# Reading an antibody interface: mutations against a DUF1488 protein

The starting design is an antibody Fv set against a DUF1488 domain-containing protein from Methylobacterium. All structures and binding effects here are model predictions, not experimental findings.

Target: MPLERYLDGGAHILPADDSLIRFAMTNGQRVIAVEVPVPVLRQQFGGGADLAPLELFARNQAVIEAAASQAYDRTETPNDLLDLGAEDFDTRPASAKL

Starting design: VH: QVQLQHSGGGLEQPGGSLRISCAASGFTLSIYGMSWVRQAPGKGLQWVSTISGDDGTTHYADSVRGRFTVSRDTSKNMVYLQMNSLRVEDTALYYCVKLRYQRDFWGQGTLVTVSS VL: DIQMTQSPATLSVSPGETVTLSCRASQSIGDYWAWYRHKAGQAPMILVSGVSSRASGAPARFSGSGYGTEFTLTITSLQSEDFAVYYCLQLYSKPPTFGQGTKVEVK

Co-folded model of the target and the binder:
């Protein structure tokens, strides 16, 4: 089942790290907590140090949520937790990479 | 496997200085932040300081701001806590910790004792 | 700062009992809470969080509940290692704050 936005799609910065963004998605039956490091988002989407982390997230939210849904389809999510890394944003098929 | 290895600690006088360290393995400090949490004798857990994985921005509890400095060396994957102007109430077991809900990791702690 | 208030302060119980510990936040923190067990001589151990289910490696006898301002930890069938101090933690806003602790001791 693909993941969809949960509630208003709000995101949260983990205060004990300041470098993790936490949000939630749902497959209609379960709520999945999704975490993505801010450095991963800066690598993928730019924005530089001047862009606040939650603004970087908000500008790219649909792409981030799609990456989460695809990552969810590829892996087990023990404890309903999903970590996004840089590899989860490479959407090119292997045959198309030349 | 995540490991957090403490070093430093010991006995110091009020007004003195001490640096404690935490070596991290199994994750990268240039991506993830770290926190220091302490427990004074007979007291509960207290958050002390955080260094961000994003840009190295630092935050401090009011009780230590201006006296303690958290820093990191990302090439060695090390986190440090420089403690200046020590007070008796800074006596505690200090943990470096990756606080992350279901996936947090705690070092074993290092004892800092401040007494005259 | 968000204050986390635990009750009771001390609980005297026998092995095998089921107990419920309480934590209250001074403002709504949604589900951004966690419970820890802290045994003397060991690092604190996370047990449950509001974000998801029980932490990996935490025994099945631990369960947590709550959203907003009131949260609980339930321990079914207490074991000898469960006589320890328990802390709740909020991870909603800076600074992260722990409750003052609940000591669970043998009757």
């Amino acid at each position: 089942m693909p993941l969809e936005r949960y509630l208003d799609g709000g995101a949260h910065i983990l205060p004990a790290d300041d470098s993790l963004i936490r949000f939630a998605m749902t497959n209609g039956q379960r709520v999945i907590a999704v975490e993505v490091p801010v450095p991963v988002l800066r690598q993928q989407f730019g924005g530089g140090a001047d862009l606040a982390p939650l603004e970087l997230f908000a500008r790219n939210q649909a792409v981030i949520e799609a990456a989460a849904s695809q990552a969810y389809d590829r892996t087990e999510t023990p404890n309903d937790l999903l970590d996004l890394g840089a590899e989860d944003f490479d959407t090119r098929p292997a045959s198309a990479k030349l | 496997q995540v490991q957090l290895q403490h070093s430093g600690g010991g006995l110091e006088q009020p007004g003195g200085s001490l640096r404690i360290s935490c070596a991290a393995s199994g994750f990268t400090l240039s991506i993830y932040g770290m926190s220091w949490v302490r427990q004074a004798p007979g007291k509960g857990l207290q958050w002390v300081s955080t260094i961000s994985g994003d840009d190295g921005t630092t935050h401090y509890a009011d009780s230590v701001r201006g006296r303690f400095t958290v820093s990191r060396d990302t090439s060695k994957n090390m986190v440090y806590l420089q403690m200046n102007s020590l007070r008796v109430e800074d006596t505690a077991l200090y943990y470096c910790v990756k606080l992350r809900y279901q996936r947090d990791f705690w070092g074993q702690g290092t004892l800092v004792t401040v007494s005259s | 700062d968000i204050q986390m208030t635990q009750s009771p302060a001390t609980l005297s119980v026998s092995p095998g009992e089921t107990v419920t510990l309480s934590c209250r936040a001074s403002q709504s923190i949604g589900d951004y809470w966690a419970w820890y067990r802290h045994k003397a001589g060991q690092a604190p151990m996370i047990l449950v969080s509001g974000v998801s289910s029980r932490a990996s490696g935490a025994p099945a006898r631990f369960s947590g509940s709550g959203y907003g301002t009131e949260f609980t930890l339930t321990i079914t069938s207490l074991q000898s290692e469960d006589f320890a101090v328990y802390y709740c933690l909020q991870l909603y806003s800076k600074p992260p704050t722990f409750g003052q602790g609940t000591k669970v001791e043998v009757k």

Binder residues are marked HC (heavy chain) or LC (light chain), and unmarked residues belong to the target. Numbering runs sequentially along each chain, without an antibody scheme.

HC CDR1, HC CDR2 and LC CDR3 surround the target loop from His12 to Ser19. HC Asp54 forms a salt bridge with helical Arg42, HC CDR3 pairs arginines with Glu35 and Asp83, and LC CDR2 touches Asn79. Each mutant is built on and compared with the baseline, the best design so far.

## 1. HC Ile31Leu/Asp54Glu/Tyr101Arg

Does this mutant improve predicted binding over the starting design?

Result: Yes, predicted binding improves, and it becomes the baseline.

The pose shifts. In CDR1, HC Leu31 trades Ser19 and Pro37 for helical Pro39, Val40 and Gln43. In CDR2, the longer HC Glu54 keeps the Arg42 salt bridge and adds Pro39. In CDR3, HC Arg101 leaves Leu14 for Leu81 and a salt bridge with Glu35, despite nearby positive Arg22. No single mutation can be credited.

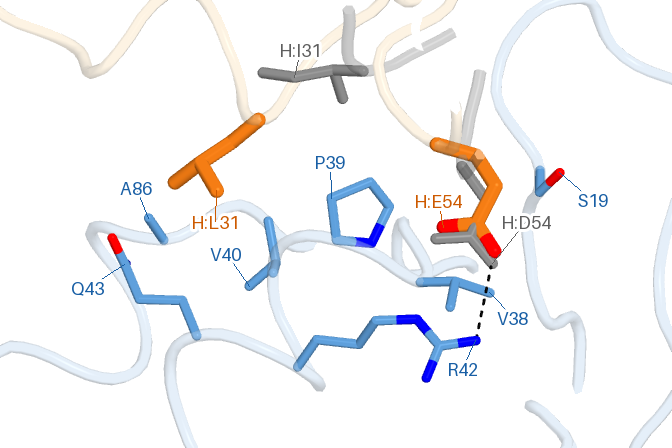
HC Asp54Glu and HC Ile31Leu near Ser19, Pro39, Val40, Arg42 and Gln43, with old side chains gray, new ones orange and target residues blue. Only one of the repeated predictions is pictured each time, with dashes for its possible hydrogen bonds; a bond that most other predictions lack is treated as absent in the text.

## 2. LC Lys94Phe

Is this mutation expected to increase affinity?

Result: No, a decrease is expected.

This CDR3 position moves from Asp17 to Ala16. Despite new contacts nearby, hydrogen bonds from HC Gly33 to Asp18 and LC Tyr32 to Glu35 disappear. A hydrophobic ring may suit the acidic loop less than lysine does.

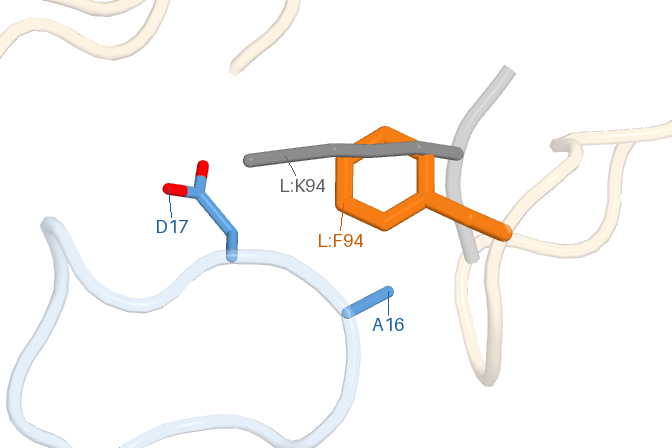
LC Lys94Phe beside Ala16 and Asp17.

## 3. LC Tyr92Met

Should this mutation go into affinity maturation?

Result: No, it is predicted to undermine binding.

Both side chains pack against Pro15, so the local contact does not explain the decline. Elsewhere, the same hydrogen bonds to Asp18 and Glu35 are lost.

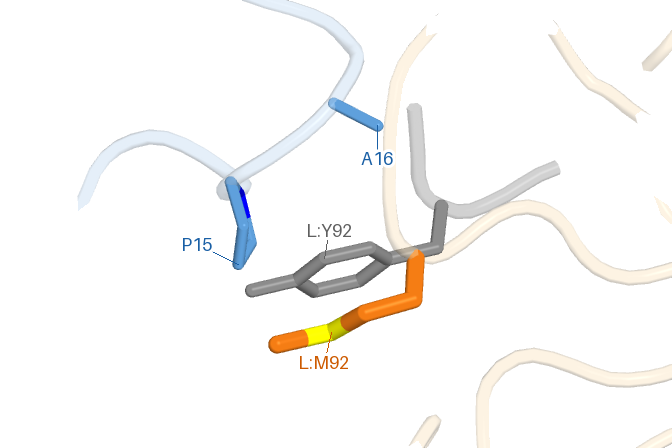
LC Tyr92Met beside Pro15 and Ala16.

## 4. HC Tyr32Met

Is this mutation likely to harm binding?

Result: Yes, the predicted harm is large.

In the baseline, this CDR1 tyrosine lies against Pro37, Val40 and Gly85 and hydrogen-bonds to the Ala86 backbone. Methionine has neither ring nor hydroxyl, which may remove an anchor. The mutant cannot be placed reliably, so its contacts are unknown.

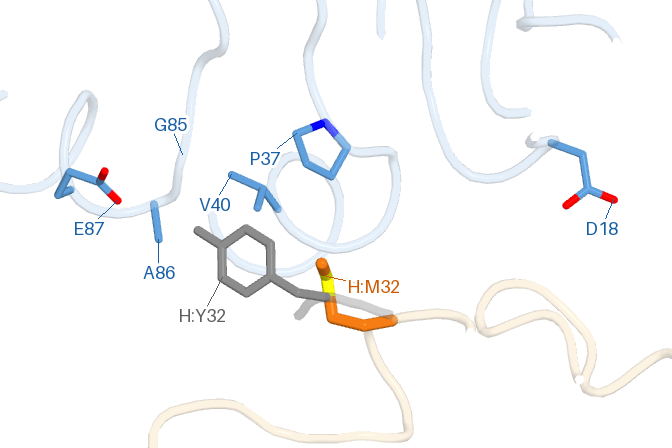
HC Tyr32Met with Pro37, Val40, Gly85 and Ala86.

## 5. HC Gly33His/Gln102Leu and LC Gly50Ala

Would you expect these mutations to loosen the binder's hold?

Result: Yes, the modelled hold is much looser.

HC His33 hydrogen-bonds to Asp17 and Ser19 in place of glycine's backbone bond to Asp18. Nonpolar HC Leu102 loses glutamine's hydrogen bond to Asn79 and most packing on Leu81 and Asp83. LC position 50 only grazes Leu81 either way. The glutamine's loss or histidine's bulk could be responsible.

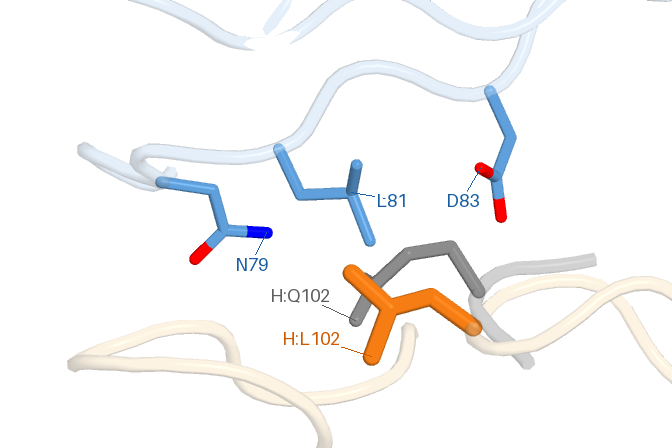
HC Gln102Leu beside Asn79, Leu81 and Asp83.

## 6. LC Val51Ile/Ser53Asn/Arg54Tyr

How does this mutant compare with the baseline in predicted affinity?

Result: It falls far short.

In CDR2, LC Ile51 keeps the packing on Asp80 and Leu81. LC Asn53 loses Asn79 and a hydrogen bond to the Leu81 backbone, while LC Tyr54 loses a backbone bond to Asn79. Detachment from this loop is a plausible cause.

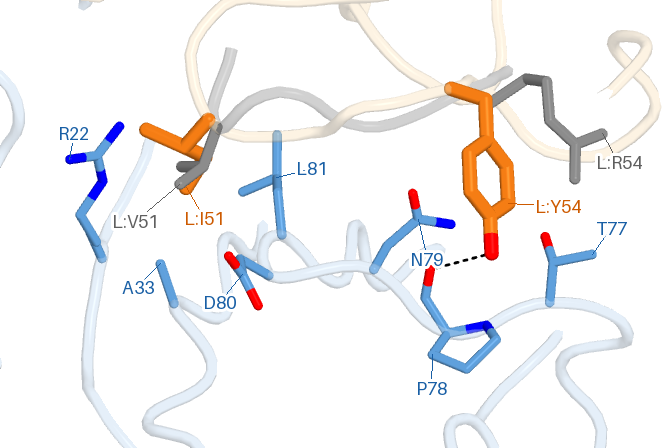
LC Val51Ile and LC Arg54Tyr near Pro78, Asn79, Asp80 and Leu81.

## 7. HC Gly33Ser

Does this mutant bind better than the baseline in the model?

Result: Yes, modelled binding improves, and it becomes the baseline.

Serine replaces the backbone bond to Asp18 with hydrogen bonds to Asp17 and Ser19. Histidine reaches the same partners in mutant 5, but a small hydroxyl may fit more easily. HC Asp55 now sits close to Asp18, a like charge.

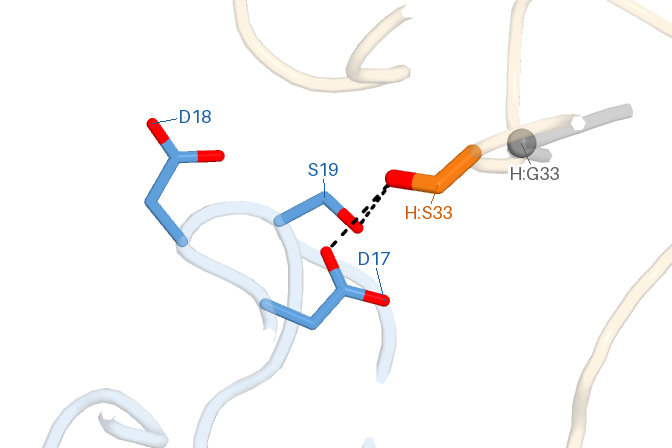
HC Gly33Ser beside Asp17, Asp18 and Ser19.

## 8. HC Asp55Thr

Is higher affinity expected from this mutation?

Result: Yes, an increase is expected, and the baseline takes it on.

Neutral threonine in CDR2 hydrogen-bonds to Asp18, probably turning repulsion into attraction. HC Glu54 regains Pro39, and HC Arg100 adds a bond to the Glu35 backbone.

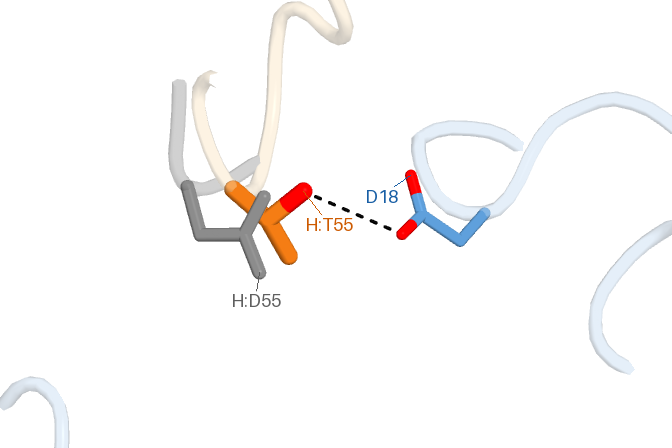
HC Asp55Thr beside Asp18.

## 9. HC Tyr32Phe

Does this mutation belong in affinity maturation?

Result: No, it is predicted to undermine binding severely.

Phenylalanine keeps Pro37 but loses Val40, Gly85 and the Ala86 hydrogen bond, and HC CDR3 sheds contacts too. Only the hydroxyl is removed, suggesting that it holds the ring in place.

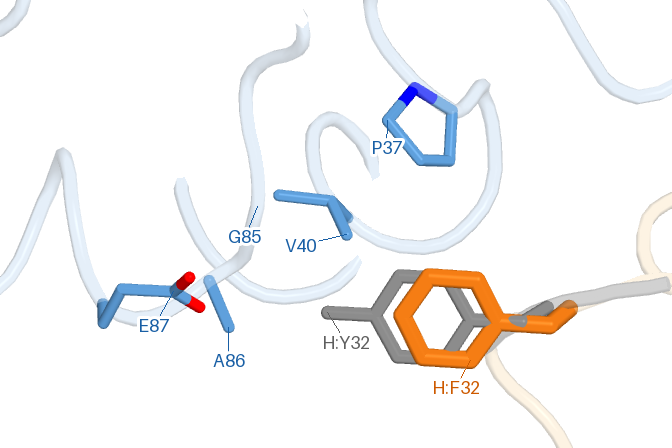
HC Tyr32Phe with Pro37, Val40, Gly85 and Ala86.

## 10. HC Thr57Ser

Is this mutation likely to be harmful to binding?

Result: No, it is predicted to be about neutral, and the baseline stays.

This CDR2 threonine has no lasting target contact, and serine only brushes Asp18. The position probably contributes little.

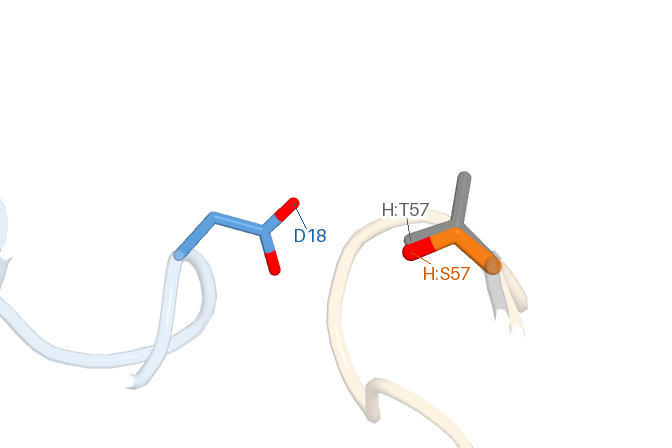
HC Thr57Ser near Asp18.

## 11. HC Ser52Ala/Arg100Ile and LC Lys94Arg

Are these mutations expected to loosen the hold on the target?

Result: Yes, considerable loosening is expected.

HC Ala52 lacks the hydroxyl that bonds to Asp18. HC Ile100 still touches Asp83 but loses arginine's salt bridge there, its packing on Leu20 and Pro37, and its bonds to the Glu35 and Leu84 backbones. LC Arg94 gains a bond to the Ala16 backbone. The HC losses likely dominate, though neither is tested alone.

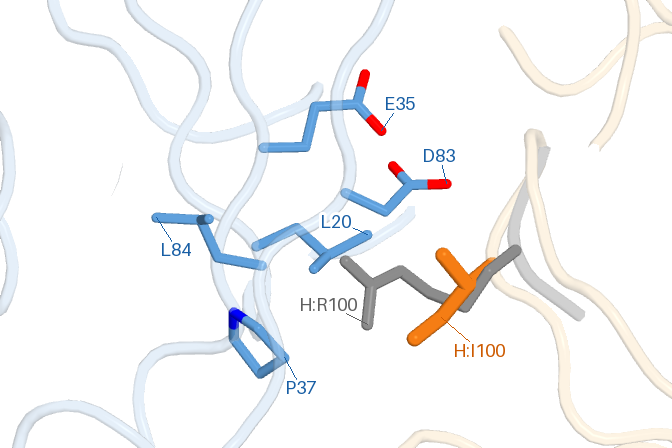
HC Arg100Ile among Leu20, Glu35, Pro37, Asp83 and Leu84.

## 12. HC Ser52Thr and LC Ser53Thr

How does this mutant's predicted affinity compare with the baseline's?

Result: It falls far below.

Both hydroxyls remain, yet HC Thr52 loses the hydrogen bond to Asp18, and LC Thr53 the one to the Leu81 backbone. Threonine's branching may misalign the hydroxyl at either site.

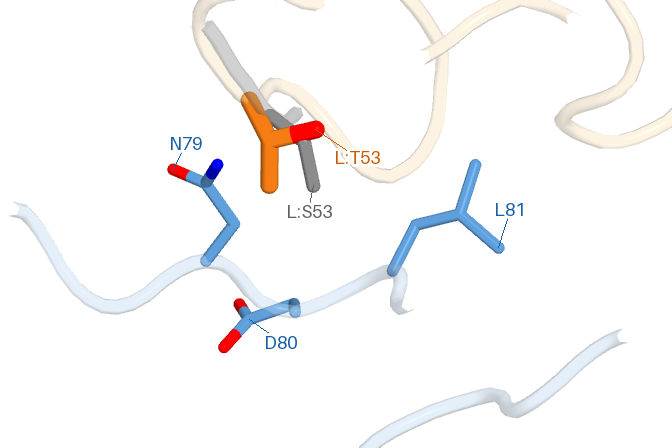
LC Ser53Thr beside Asn79, Asp80 and Leu81.

## 13. LC Val51Ala/Pro96Tyr

Does this pair improve computed binding?

Result: Yes, computed binding improves, giving a new baseline.

LC Ala51 keeps Asp80, adds Leu81 and forms a backbone-to-backbone hydrogen bond with Asp80, perhaps because a smaller residue lets the loops approach. In CDR3, LC Tyr96 bonds to the Ala16 backbone, where proline has no stable contact. Either or both may contribute.

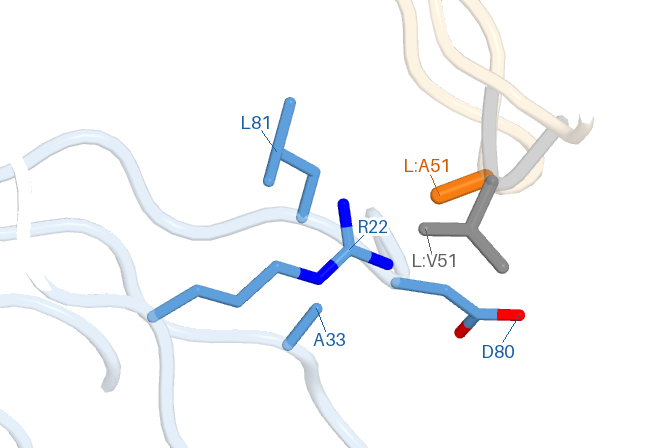
LC Val51Ala with Arg22, Ala33, Asp80 and Leu81.

## 14. HC Tyr32Phe

On this baseline, is the mutation expected to increase affinity?

Result: No, a decrease is expected, though milder than in mutant 9.

Val40, Gly85 and the Ala86 hydrogen bond are again lost, supporting a role for the hydroxyl.

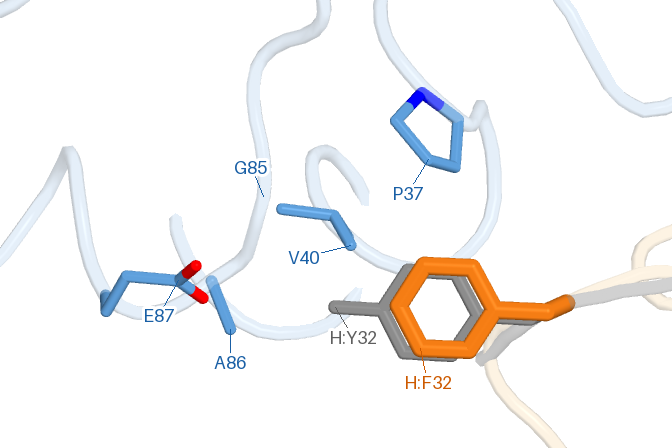
HC Tyr32Phe near Pro37, Val40, Gly85 and Ala86.

## 15. LC Gly50Ile/Tyr92Arg

Should this pair go into affinity maturation?

Result: It is optional, as predicted binding is about the same. The baseline stays.

LC Ile50 now packs against Leu81 and LC Arg92 against Pro15, but LC Ala51 loses Asp80 and Leu81. Gains and losses may cancel.

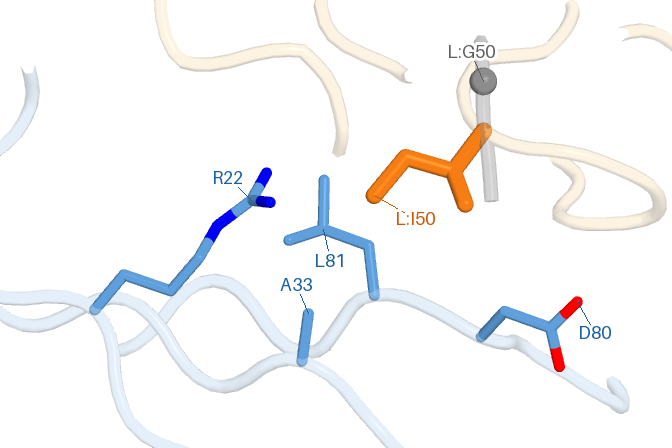
LC Gly50Ile with Arg22, Ala33, Asp80 and Leu81.

## 16. LC Ser53Asn

Is this mutation likely to hurt binding?

Result: No, it is predicted to be roughly neutral, and the baseline stays.

Asparagine swaps serine's bonds to the Asp80 and Leu81 backbones for a bond to Asn79 and packing on Leu81, apparently an even trade. This hints that the other mutations matter in mutant 6, although the baseline there differs.

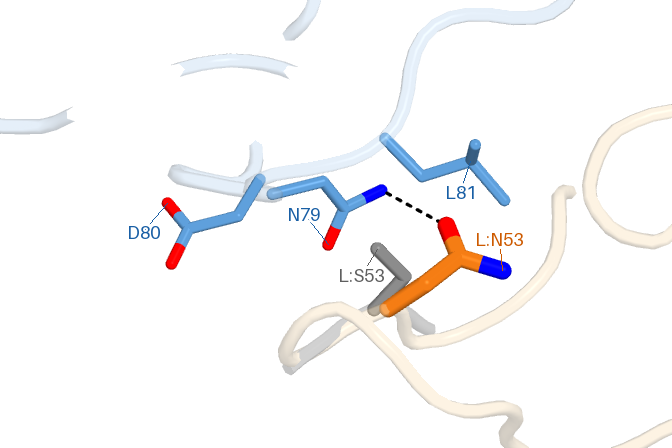
LC Ser53Asn beside Asn79, Asp80 and Leu81.

## The best design

Mutant 13 is best overall, carrying HC Ile31Leu/Gly33Ser/Asp54Glu/Asp55Thr/Tyr101Arg and LC Val51Ala/Pro96Tyr. It is predicted to bind far better than the starting design, with a confidently modelled interface.

Final design: VH: QVQLQHSGGGLEQPGGSLRISCAASGFTLSLYSMSWVRQAPGKGLQWVSTISGETGTTHYADSVRGRFTVSRDTSKNMVYLQMNSLRVEDTALYYCVKLRRQRDFWGQGTLVTVSS VL: DIQMTQSPATLSVSPGETVTLSCRASQSIGDYWAWYRHKAGQAPMILVSGASSRASGAPARFSGSGYGTEFTLTITSLQSEDFAVYYCLQLYSKPYTFGQGTKVEVK

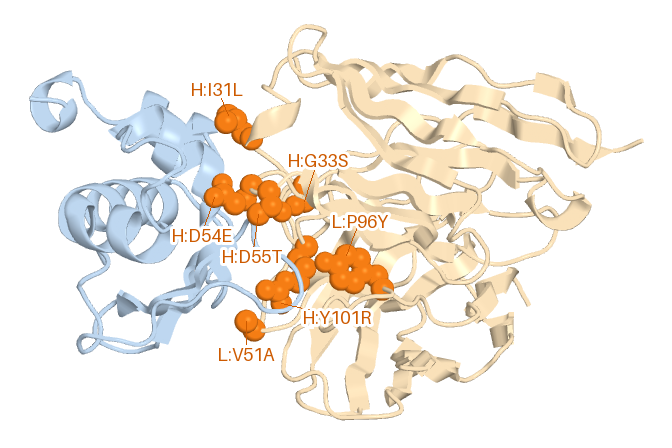
The whole final complex, with the target pale blue, the binder pale orange and side chains that differ from the start as orange spheres.

## What this target wants

The predictions favor tyrosine at HC 32, its ring against Pro37 and Val40 and its hydroxyl available to the Ala86 backbone. Along Asp17 to Ser19, they favor small, neutral hydrogen-bonding residues: HC Ser33, Ser52 and Thr55.

The best design also answers charge with charge, pairing HC Glu54 with Arg42 and HC Arg100, Arg101 and Arg103 with Asp83, Glu35 and Glu87/Asp88, respectively. HC Leu31 covers the helix, LC Lys94 and Tyr96 bond to the Ala16 backbone, and HC Gln102 and compact LC Ala51 and Ser53 hold Asn79 to Leu81. Several of these are supported only by contacts or combined mutations.

The predictions disfavor phenylalanine or methionine at HC 32, aspartate at HC 55, phenylalanine at LC 94 and methionine at LC 92. They also count against combinations that strip hydrogen bonds from HC 52, HC 100, HC 102 or LC CDR2, even when the substitutions look conservative.